Mutations in a nanobody designed against a FadR family regulator

The target is a FadR family transcriptional regulator from Enterobacteriaceae.

Target sequence: MLIPEIKQERLYQKIANLIIKLINDNVFPPGSFLPPERELAKQLGVSRSSLREALIVLEISGWIIIQSGNGIIVSDNKHSPVDYTIEEILYVRDLVDSHCARLAALANNETIINKIELLHFRMENSIHENNVAEFYMLDKQFHLTISEASHNRVLLDMSRMLWEQRVNIPYAGLDKRSGDKNVLIKLNQQHKAIIEAIRAGNADNALQRALLHLKYVREIIGY

Starting nanobody, numbered sequentially along the chain: QVQLQESGGGLVQPGGSLRLSCAASGFDLELYVFGWFRQAPGKEREFVAASREVFDTANYADSVKGRFTISTDNAKNTVYLQMNSLNSGDTAVYYCAAALILPYDIDEPEDYKYWGQGTQVTVSS

Predicted structure:
């Protein structure tokens, strides 16, 4: 069975990738403010709603910091000369995410598991609404909440650090394939499989389903 | 090193069509707005059309809307201006120009840093 390739880059992805290019070319220096959202949309010749979708993805990917009511800052600590590779990040995610899922199943904390299930439901709704940026925002929260459910503060801190890394996590909506509705559906089916293992208290199954999920992530980005 | 070079100008009858080309050597098309401007004898340079290739969008002067179409060919690094239904008011030297993707005003010549040498379009019977 062939996974269909996305033929068209979505507008928010084009905007996000252009802004990344402008940041890398030092048009928007680290630590500086972007133009106000209204002005940036005018200068780029795009709608404010399309720009907003791109800005959400850029924040998730660690390129910018959106300060409600106080503007948008290019991330300074994410523009260091030493950037981790996608391979380095995913290798560590295999270790961290899988063991967080295992420990979450062992802990079997009903309150946190209910929170994880709610995030999965909200991701399902975002797929129906064709809201890719919202899906990946919730995806980040989903995995961080599983890390919280592990009840290991070091694993949680490691998971947060991995999710704060700039853009070497292309499934955050920047890759053309990561915006495909069929990809989102499959990702969220895998999320459900992880939840089921955690709720059942099946630690080995939770670990394996987390690893299978990350294997699919690699296939999406062509690793 | 970047360069803009226009071609395709010439003599055409009223109601006719002409296609101008602008070779945009050394430009990354995603980072620039490309514009066409024209200047008739004794007049100031006036905006005709501009495009942002990265978004596949275009803007036109009111006087040319519906008659002219700006487009790009990424494989050839070339910007085009298709001019249809030409009239005597379209007689001018046509210039290709480029501005960084964030112009303050897309139809203002001062926002464009790079300019070609121009190509003459003459509409006469």
């Amino acid at each position: 069975m062939l996974i269909p390739e996305i033929k068209q880059e979505r507008l928010y992805q084009k905007i996000a990738n252009l802004i990344i290019k402008l940041i890398n070319d030092n048009v928007f220096p680290p630590g500086s403010f972007l133009p106000p959202e209204r002005e940036l949309a005018k200068q780029l010749g795009v709608s404010r709603s399309s720009l907003r979708e791109a800005l959400i993805v850029l924040e998730i990917s660690g390129w910018i910091i959106i300060q409600s009511g106080n503007g948008i800052i290019v991330s300074d600590n994410k523009h260091s000369p030493v950037d981790y590779t996608i391979e380095e990040i995913l290798y560590v995610r295999d270790l961290v995410d899988s063991h967080c899922a295992r420990l979450a199943a062992l802990a079997n904390n009903e309150t946190i598991i209910n929170k994880i299930e709610l995030l999965h439901f909200r991701m399902e709704n975002s797929i129906h609404e064709n809201n890719v940026a919202e899906f990946y925002m919730l995806d980040k929260q989903f995995h961080l909440t599983i890390s919280e459910a592990s009840h290991n503060r070091v694993l949680l801190d490691m998971s947060r650090m991995l999710w704060e890394q700039r853009v070497n996590i292309p499934y955050a909506g920047l890759d053309k394939r990561s915006g495909d509705k069929n990809v989102l559906i499959k990702l969220n089916q895998q999320h459900k499989a992880i939840i089921e293992a955690i709720r059942a208290g099946n630690a080995d199954n939770a670990l394996q389903r987390a690893l299978l999920h990350l294997k699919y992530v690699r296939e999406i980005i062509g690793y | 090193q970047v360069q803009l070079q226009e071609s395709g100008g010439g003599l055409v009858q009223p109601g006719g069509s002409l296609r101008l080309s602008c070779a945009a050597s050394g430009f990354d098309l995603e980072l620039y707005v490309f514009g066409w401007f024209r200047q008739a004898p004794g007049k100031e340079r006036e905006f005709v059309a501009a495009s942002r290739e990265v978004f596949d969008t275009a803007n036109y002067a009111d006087s040319v809307k519906g008659r002219f179409t700006i487009s790009t060919d990424n494989a050839k690094n070339t910007v085009y201006l298709q001019m249809n239904s030409l009239n005597s008011g379209d007689t001018a030297v046509y210039y290709c120009a480029a501005a960084l993707i964030l112009p303050y005003d897309i139809d203002e010549p001062e926002d464009y840093k790079y300019w070609g040498q121009g190509t003459q379009v003459t509409v006469s019977s």

All structures and binding outcomes described here are predicted by computation, and none comes from an experiment.

The first variant has threonine in place of Arg52, in the binder's CDR2. The starting design has no reliable placement on the target, so the arginine has no assignable partners. Predicted affinity is lower, and the starting design remains the running best. The variant cannot be placed either, which leaves no contacts to explain the difference.

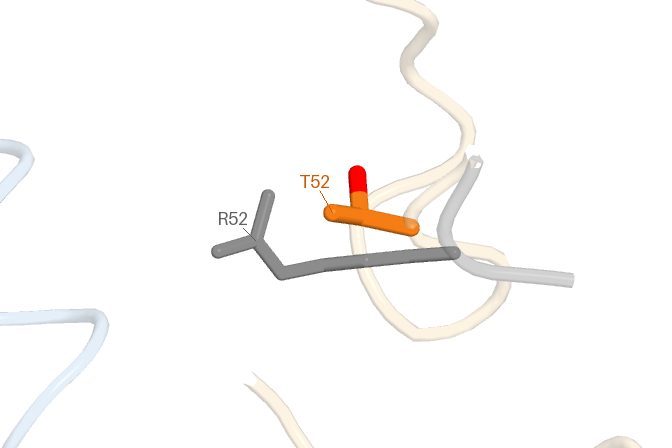
Threonine (orange) in place of binder Arg52 (gray), with the old binder superposed on the new pose; target residues, blue in other close-ups, are too distant to appear. Dashes in these pictures mark polar contacts in a single prediction; the text goes by what most predictions agree on, which may be fewer bonds.

The next variant puts valine in place of Pro103, a CDR3 residue likewise without defined contacts. Predicted affinity increases, and this becomes the running best. The binder now takes a definite position, with the backbone of Val103 hydrogen-bonded to the backbone of target Gln43. Proline restricts the chain and lacks an amide hydrogen, so removing it may free the loop to make this pairing.

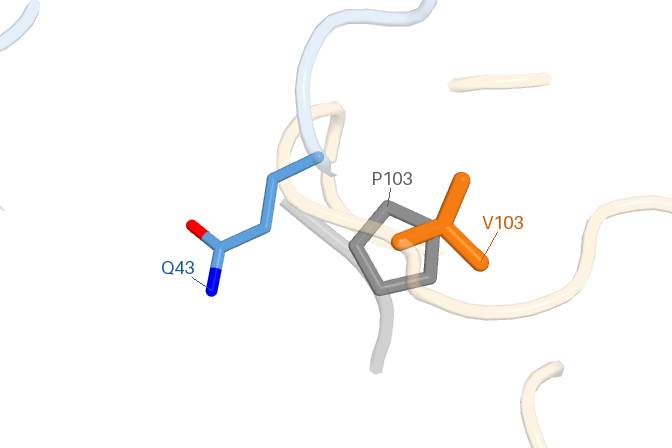
Valine in place of binder Pro103, beside target Gln43.

With Val103 carried forward, the binder receives threonine in place of Val54, isoleucine in place of Phe55 and phenylalanine in place of Tyr104. In CDR2, Val54 rests on target Leu18, and Phe55 lies among target Leu11, Lys14, Ile15, Leu18, Leu44 and Val46. In CDR3, Tyr104 leans on target Gln43 and hydrogen-bonds to it. The modelled interface deteriorates sharply, and the mutations are dropped. No dependable binding arrangement remains. Losing the aromatic ring from a hydrophobic patch is a plausible cause, though the added polarity at 54 and the missing hydroxyl at 104 could also contribute.

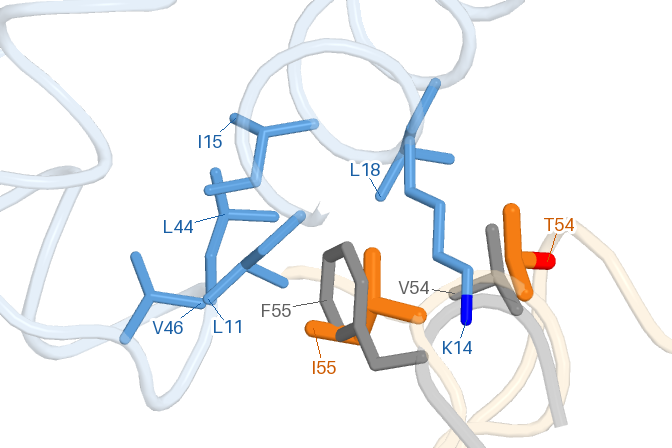
Isoleucine and threonine in place of binder Phe55 and Val54, with target Leu11, Lys14, Ile15, Leu18, Leu44 and Val46.

In CDR1, tryptophan is tried in place of Leu31, which lies against target Lys21. Predicted affinity decreases, so the leucine stays. The binder's position becomes uncertain, perhaps because the bulky indole fits poorly beside this target helix.

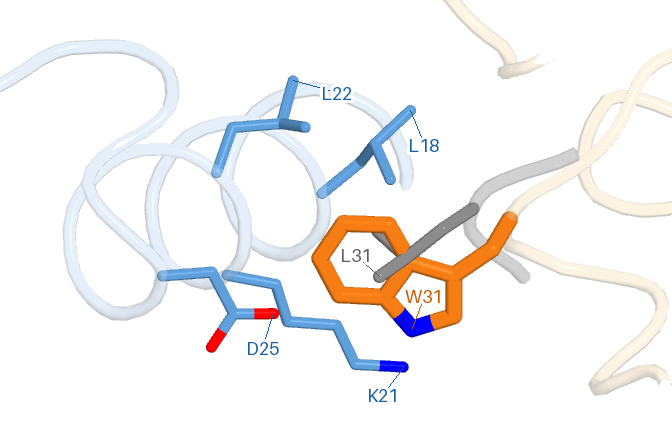
Tryptophan in place of binder Leu31, with target Leu18, Lys21, Leu22 and Asp25.

Another variant has lysine in place of Leu31, the same neighbour of target Lys21. Predicted affinity is essentially unchanged, and the running best is retained. Binder Lys31 preserves the contact with target Lys21 and adds a salt bridge to target Asp25. Its flexible chain seems to fit where tryptophan does not, but an exposed ion pair may only just repay the cost of displacing water from the charges.

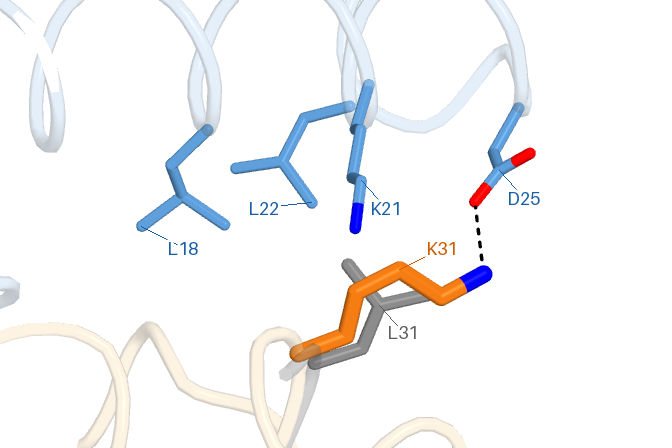
Lysine in place of binder Leu31, with target Leu18, Lys21, Leu22 and Asp25.

In CDR2, aspartate goes in place of Phe55, whose ring is surrounded by target Leu11, Lys14, Ile15, Leu18, Leu44 and Val46. Predicted affinity is much lower, and the phenylalanine is kept. The variant has no convincing position on the target. A short, charged side chain would leave much of this oily pocket unfilled and be costly to bury there, even with target Lys14 nearby.

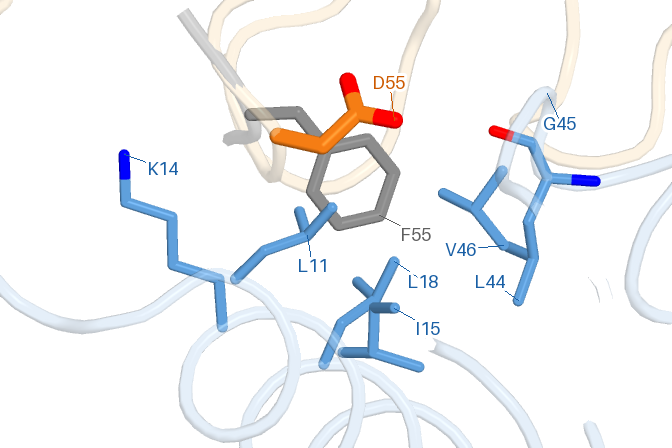
Aspartate in place of binder Phe55, superposed on the earlier pose, with target Leu11, Lys14, Ile15, Leu18, Leu44, Gly45 and Val46.

Lysine in place of Leu31 is then combined with proline in place of Glu53 and glutamate in place of Tyr104. Beforehand, the leucine touches target Lys21, Glu53 in CDR2 has no stable partner, and the tyrosine both contacts and hydrogen-bonds to target Gln43. The modelled interface improves, and all three mutations enter the running best.

Binder Lys31 again pairs with target Asp25, while Pro53 makes no lasting contact. Glu104 keeps a hydrogen bond to target Gln43 but sits near the like charge of target Glu39. Since the lysine alone makes little difference, the gain probably involves the other mutations or the combination. Proline might stiffen CDR2, but the contacts do not settle the matter.

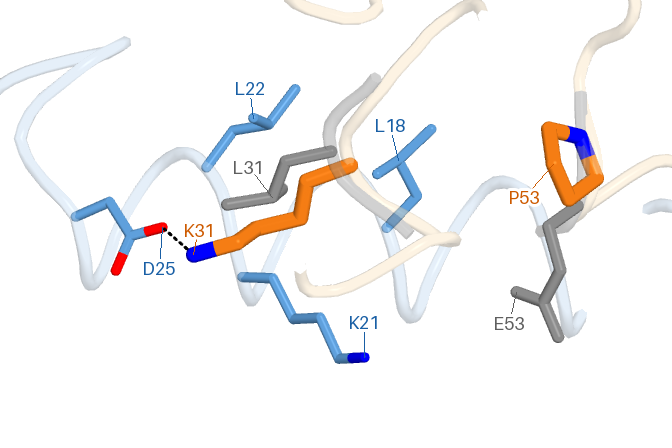
Lysine and proline in place of binder Leu31 and Glu53, with target Leu18, Lys21, Leu22 and Asp25.

On this background, leucine is tried in place of Val54, a CDR2 residue that now only grazes target Lys14 and Leu18. Predicted affinity decreases steeply, so the valine remains. The binder no longer settles into a clear orientation. The valine's light contacts hardly explain so large a loss; its compact shape may matter for positioning the adjacent Phe55.

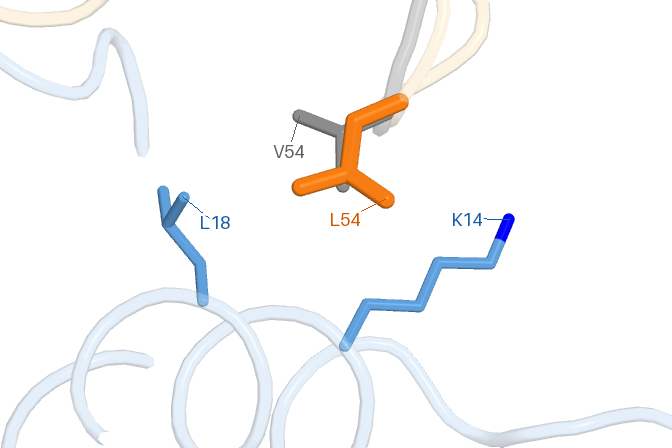
Leucine in place of binder Val54, with target Lys14 and Leu18.

A CDR3 variant has serine in place of Leu102, which nestles against target Leu22, Phe28, Gln43 and Leu44. The modelled interface deteriorates greatly, and the mutation is discarded. No trustworthy contacts can be assigned to the serine. Being small and polar, it presumably cannot cover the largely nonpolar surface that the leucine shields from water.

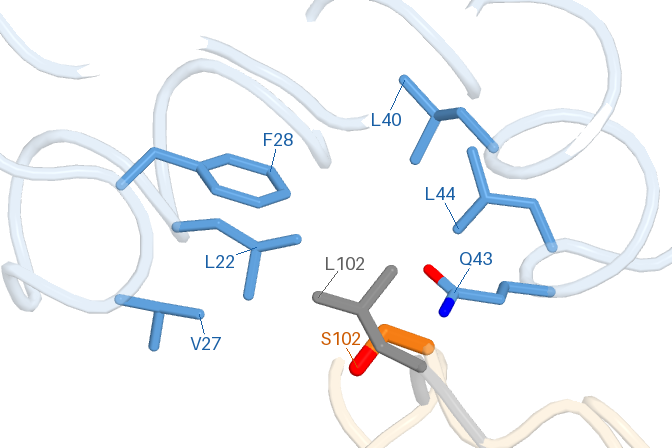
Serine in place of binder Leu102, overlaid on the earlier pose, with target Leu22, Val27, Phe28, Leu40, Gln43 and Leu44.

Next come tyrosine in place of Phe55, asparagine in place of Ile101 and isoleucine in place of Val103. The phenylalanine occupies its pocket around target Ile15 and Leu18. In CDR3, Ile101 presses on target Leu18, Leu22 and Leu44, while Val103 just brushes target Gln43. Predicted affinity is far lower, and the running best stands. The complex loses its defined arrangement. Both the tyrosine hydroxyl and the asparagine amide would bring polar groups into hydrophobic sites, a likely penalty, but the effects of the three mutations cannot be separated.

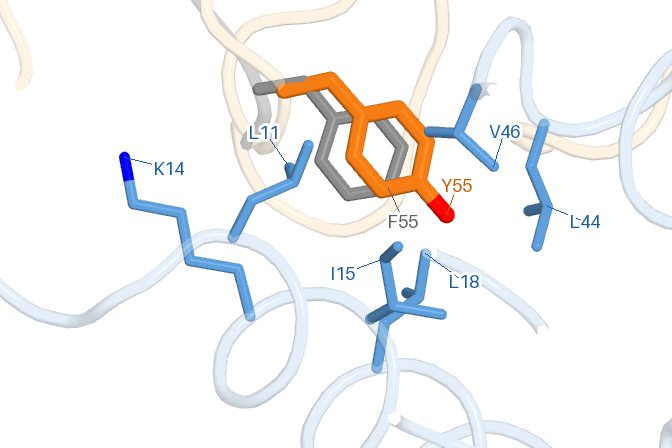
Tyrosine in place of binder Phe55, superposed on the earlier pose, with target Leu11, Lys14, Ile15, Leu18, Leu44 and Val46.

In CDR1, tryptophan is put in place of Asp28, which forms a salt bridge with target Lys21. A large decrease in predicted affinity follows, and the aspartate is retained. The variant cannot be positioned with any assurance. Tryptophan has no charge to offer the lysine, and its bulk may add to the cost of losing the ion pair.

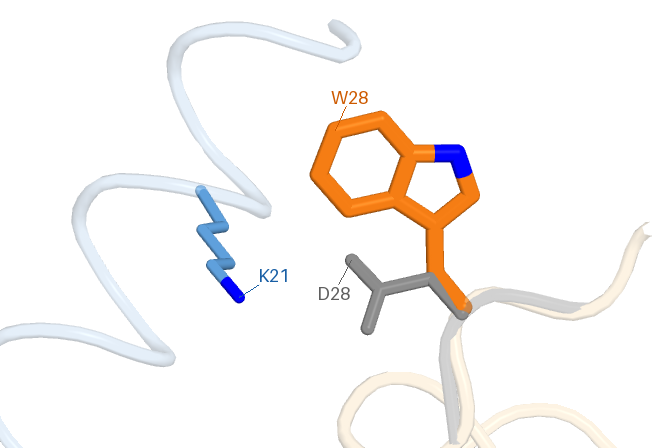
Tryptophan in place of binder Asp28, overlaid on the earlier pose, with target Lys21.

Another variant combines asparagine in place of Asp28, asparagine in place of Lys31 and tyrosine in place of Leu102. The aspartate pairs with target Lys21; the lysine rests on that same residue and pairs with target Asp25; the leucine contacts target Leu22, Phe28, Gln43 and Leu44. The modelled interface deteriorates severely, and none of the mutations is kept. The binding geometry is again unresolved. Neutral amides cannot form either salt bridge, and tyrosine may be too large or polar for the leucine's site, so any of the three could be responsible.

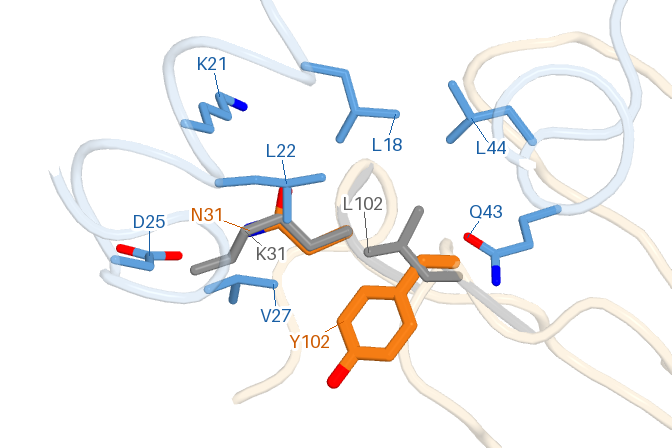
Tyrosine and asparagine in place of binder Leu102 and Lys31, superposed on the earlier pose, with target Leu18, Lys21, Leu22, Asp25, Val27, Gln43 and Leu44.

The binder then receives aspartate in place of Glu30 and lysine in place of Asp111. Glu30, in CDR1, makes a salt bridge to target Lys21, whereas Asp111, in CDR3, has no persistent contact with the target. Predicted affinity is higher, and both mutations are carried forward. Asp30 keeps the salt bridge, Lys111 finds no regular partner, and elsewhere binder Glu104 comes to lie against target Lys42. The shorter acid may hold the ion pair with less loss of flexibility, or the charge reversal may shift CDR3; neither is tested alone.

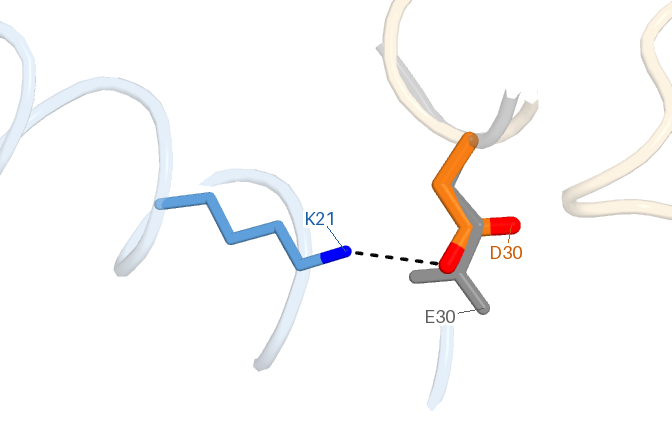
Aspartate in place of binder Glu30, with target Lys21.

At the start of CDR3, valine is tried in place of Ala99, which does not consistently touch the target. Predicted affinity increases, making this variant the running best. The valine makes no lasting target contact either, and binder Ile101 loses its contact with target Leu22. The contacts therefore do not explain the gain, though the larger side chain might support the loop from within.

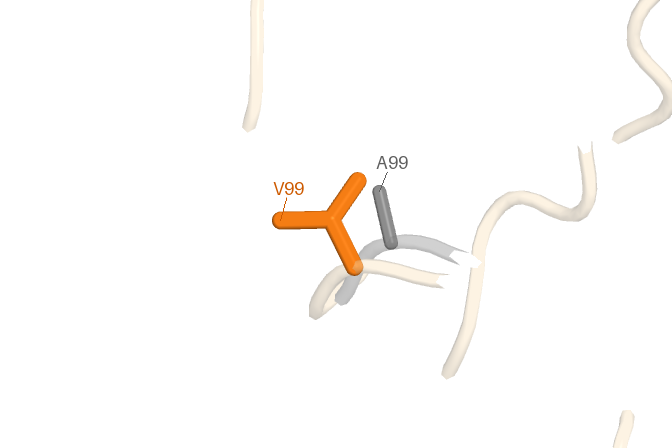
Valine in place of binder Ala99, with no target residue near enough to be shown.

Further along that loop, serine goes in place of Ile101, which still rests on target Leu18 and Leu44. Predicted affinity is markedly lower, and the isoleucine stays. The variant lacks a dependable placement. As at position 102, the likely cause is the loss of nonpolar bulk against the target's leucines, which also fits the earlier variant containing Asn101.

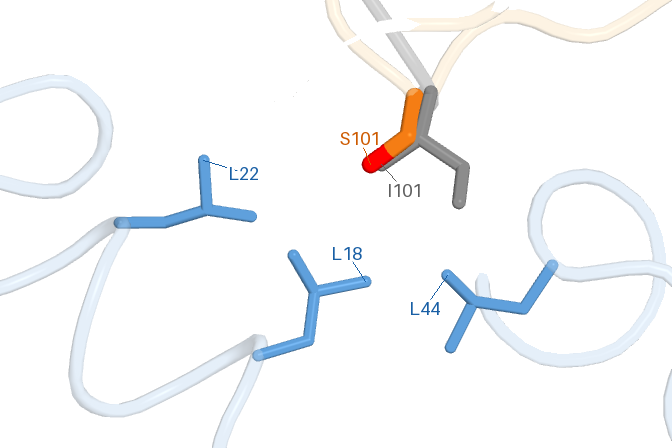
Serine in place of binder Ile101, with target Leu18, Leu22 and Leu44.

A further variant has leucine in place of Lys31, proline in place of Val103 and phenylalanine in place of Glu104. The lysine lies along target Lys21 and pairs with target Asp25. The valine skims target Lys42 and Gln43, and the glutamate sits more firmly against both. The modelled interface deteriorates substantially, leaving the running best unchanged. The binder's position is uncertain, as in the earlier designs containing Pro103. That pattern casts suspicion on the proline, although the other two mutations may share in the loss.

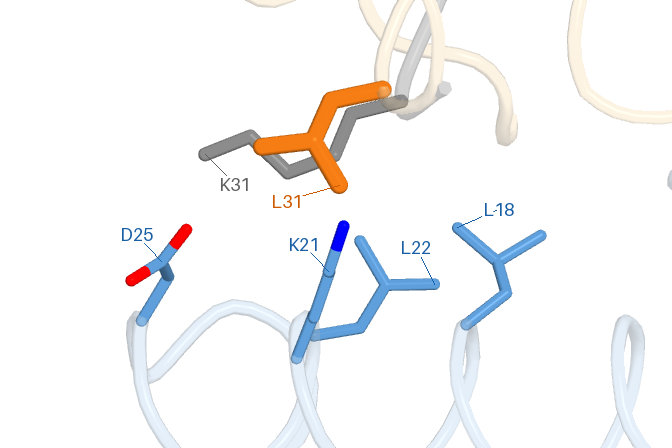
Leucine in place of binder Lys31, with target Leu18, Lys21, Leu22 and Asp25.

The best design overall is the variant that introduces Val99, which also carries Asp30, Lys31, Pro53, Val103, Glu104 and Lys111. Its predicted affinity is far higher than that of the starting nanobody, and its interface is modelled with moderate confidence.

Final nanobody: QVQLQESGGGLVQPGGSLRLSCAASGFDLDKYVFGWFRQAPGKEREFVAASRPVFDTANYADSVKGRFTISTDNAKNTVYLQMNSLNSGDTAVYYCAAVLILVEDIDEPEKYKYWGQGTQVTVSS

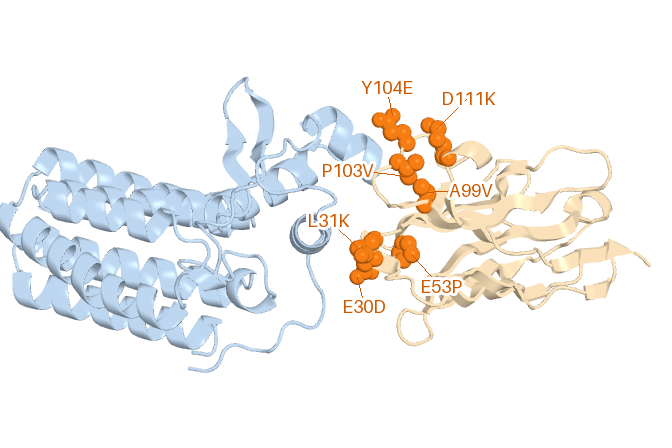
The whole final complex, with the target pale blue, the binder pale orange and the side chains that differ from the start as orange spheres.

Against this target, the predictions favor a hydrophobic core formed by binder Phe55, Ile101 and Leu102, which together cover target Leu11, Ile15, Leu18, Leu22, Phe28, Leu44 and Val46. Of the residues tried, phenylalanine suits position 55 best, and branched aliphatic side chains suit 101 and 102. Beside this core, they favor complementary charges in CDR1: acids at 28 and 30 for target Lys21, and lysine at 31 for target Asp25, although that lysine brings no clear gain alone. Binder Arg52 hydrogen-bonds to the backbone of target Gln43 and Leu44, binder Leu100 rests on target Val27, and binder Glu104 lies against target Lys42 and Gln43.

The predictions also favor valine at binder positions 54, 99 and 103, where it has little or no contact with the target in the final design and may instead shape the loops. They weigh against polar or charged side chains in the core, tryptophan at 28 or 31, leucine at 54 and proline at 103.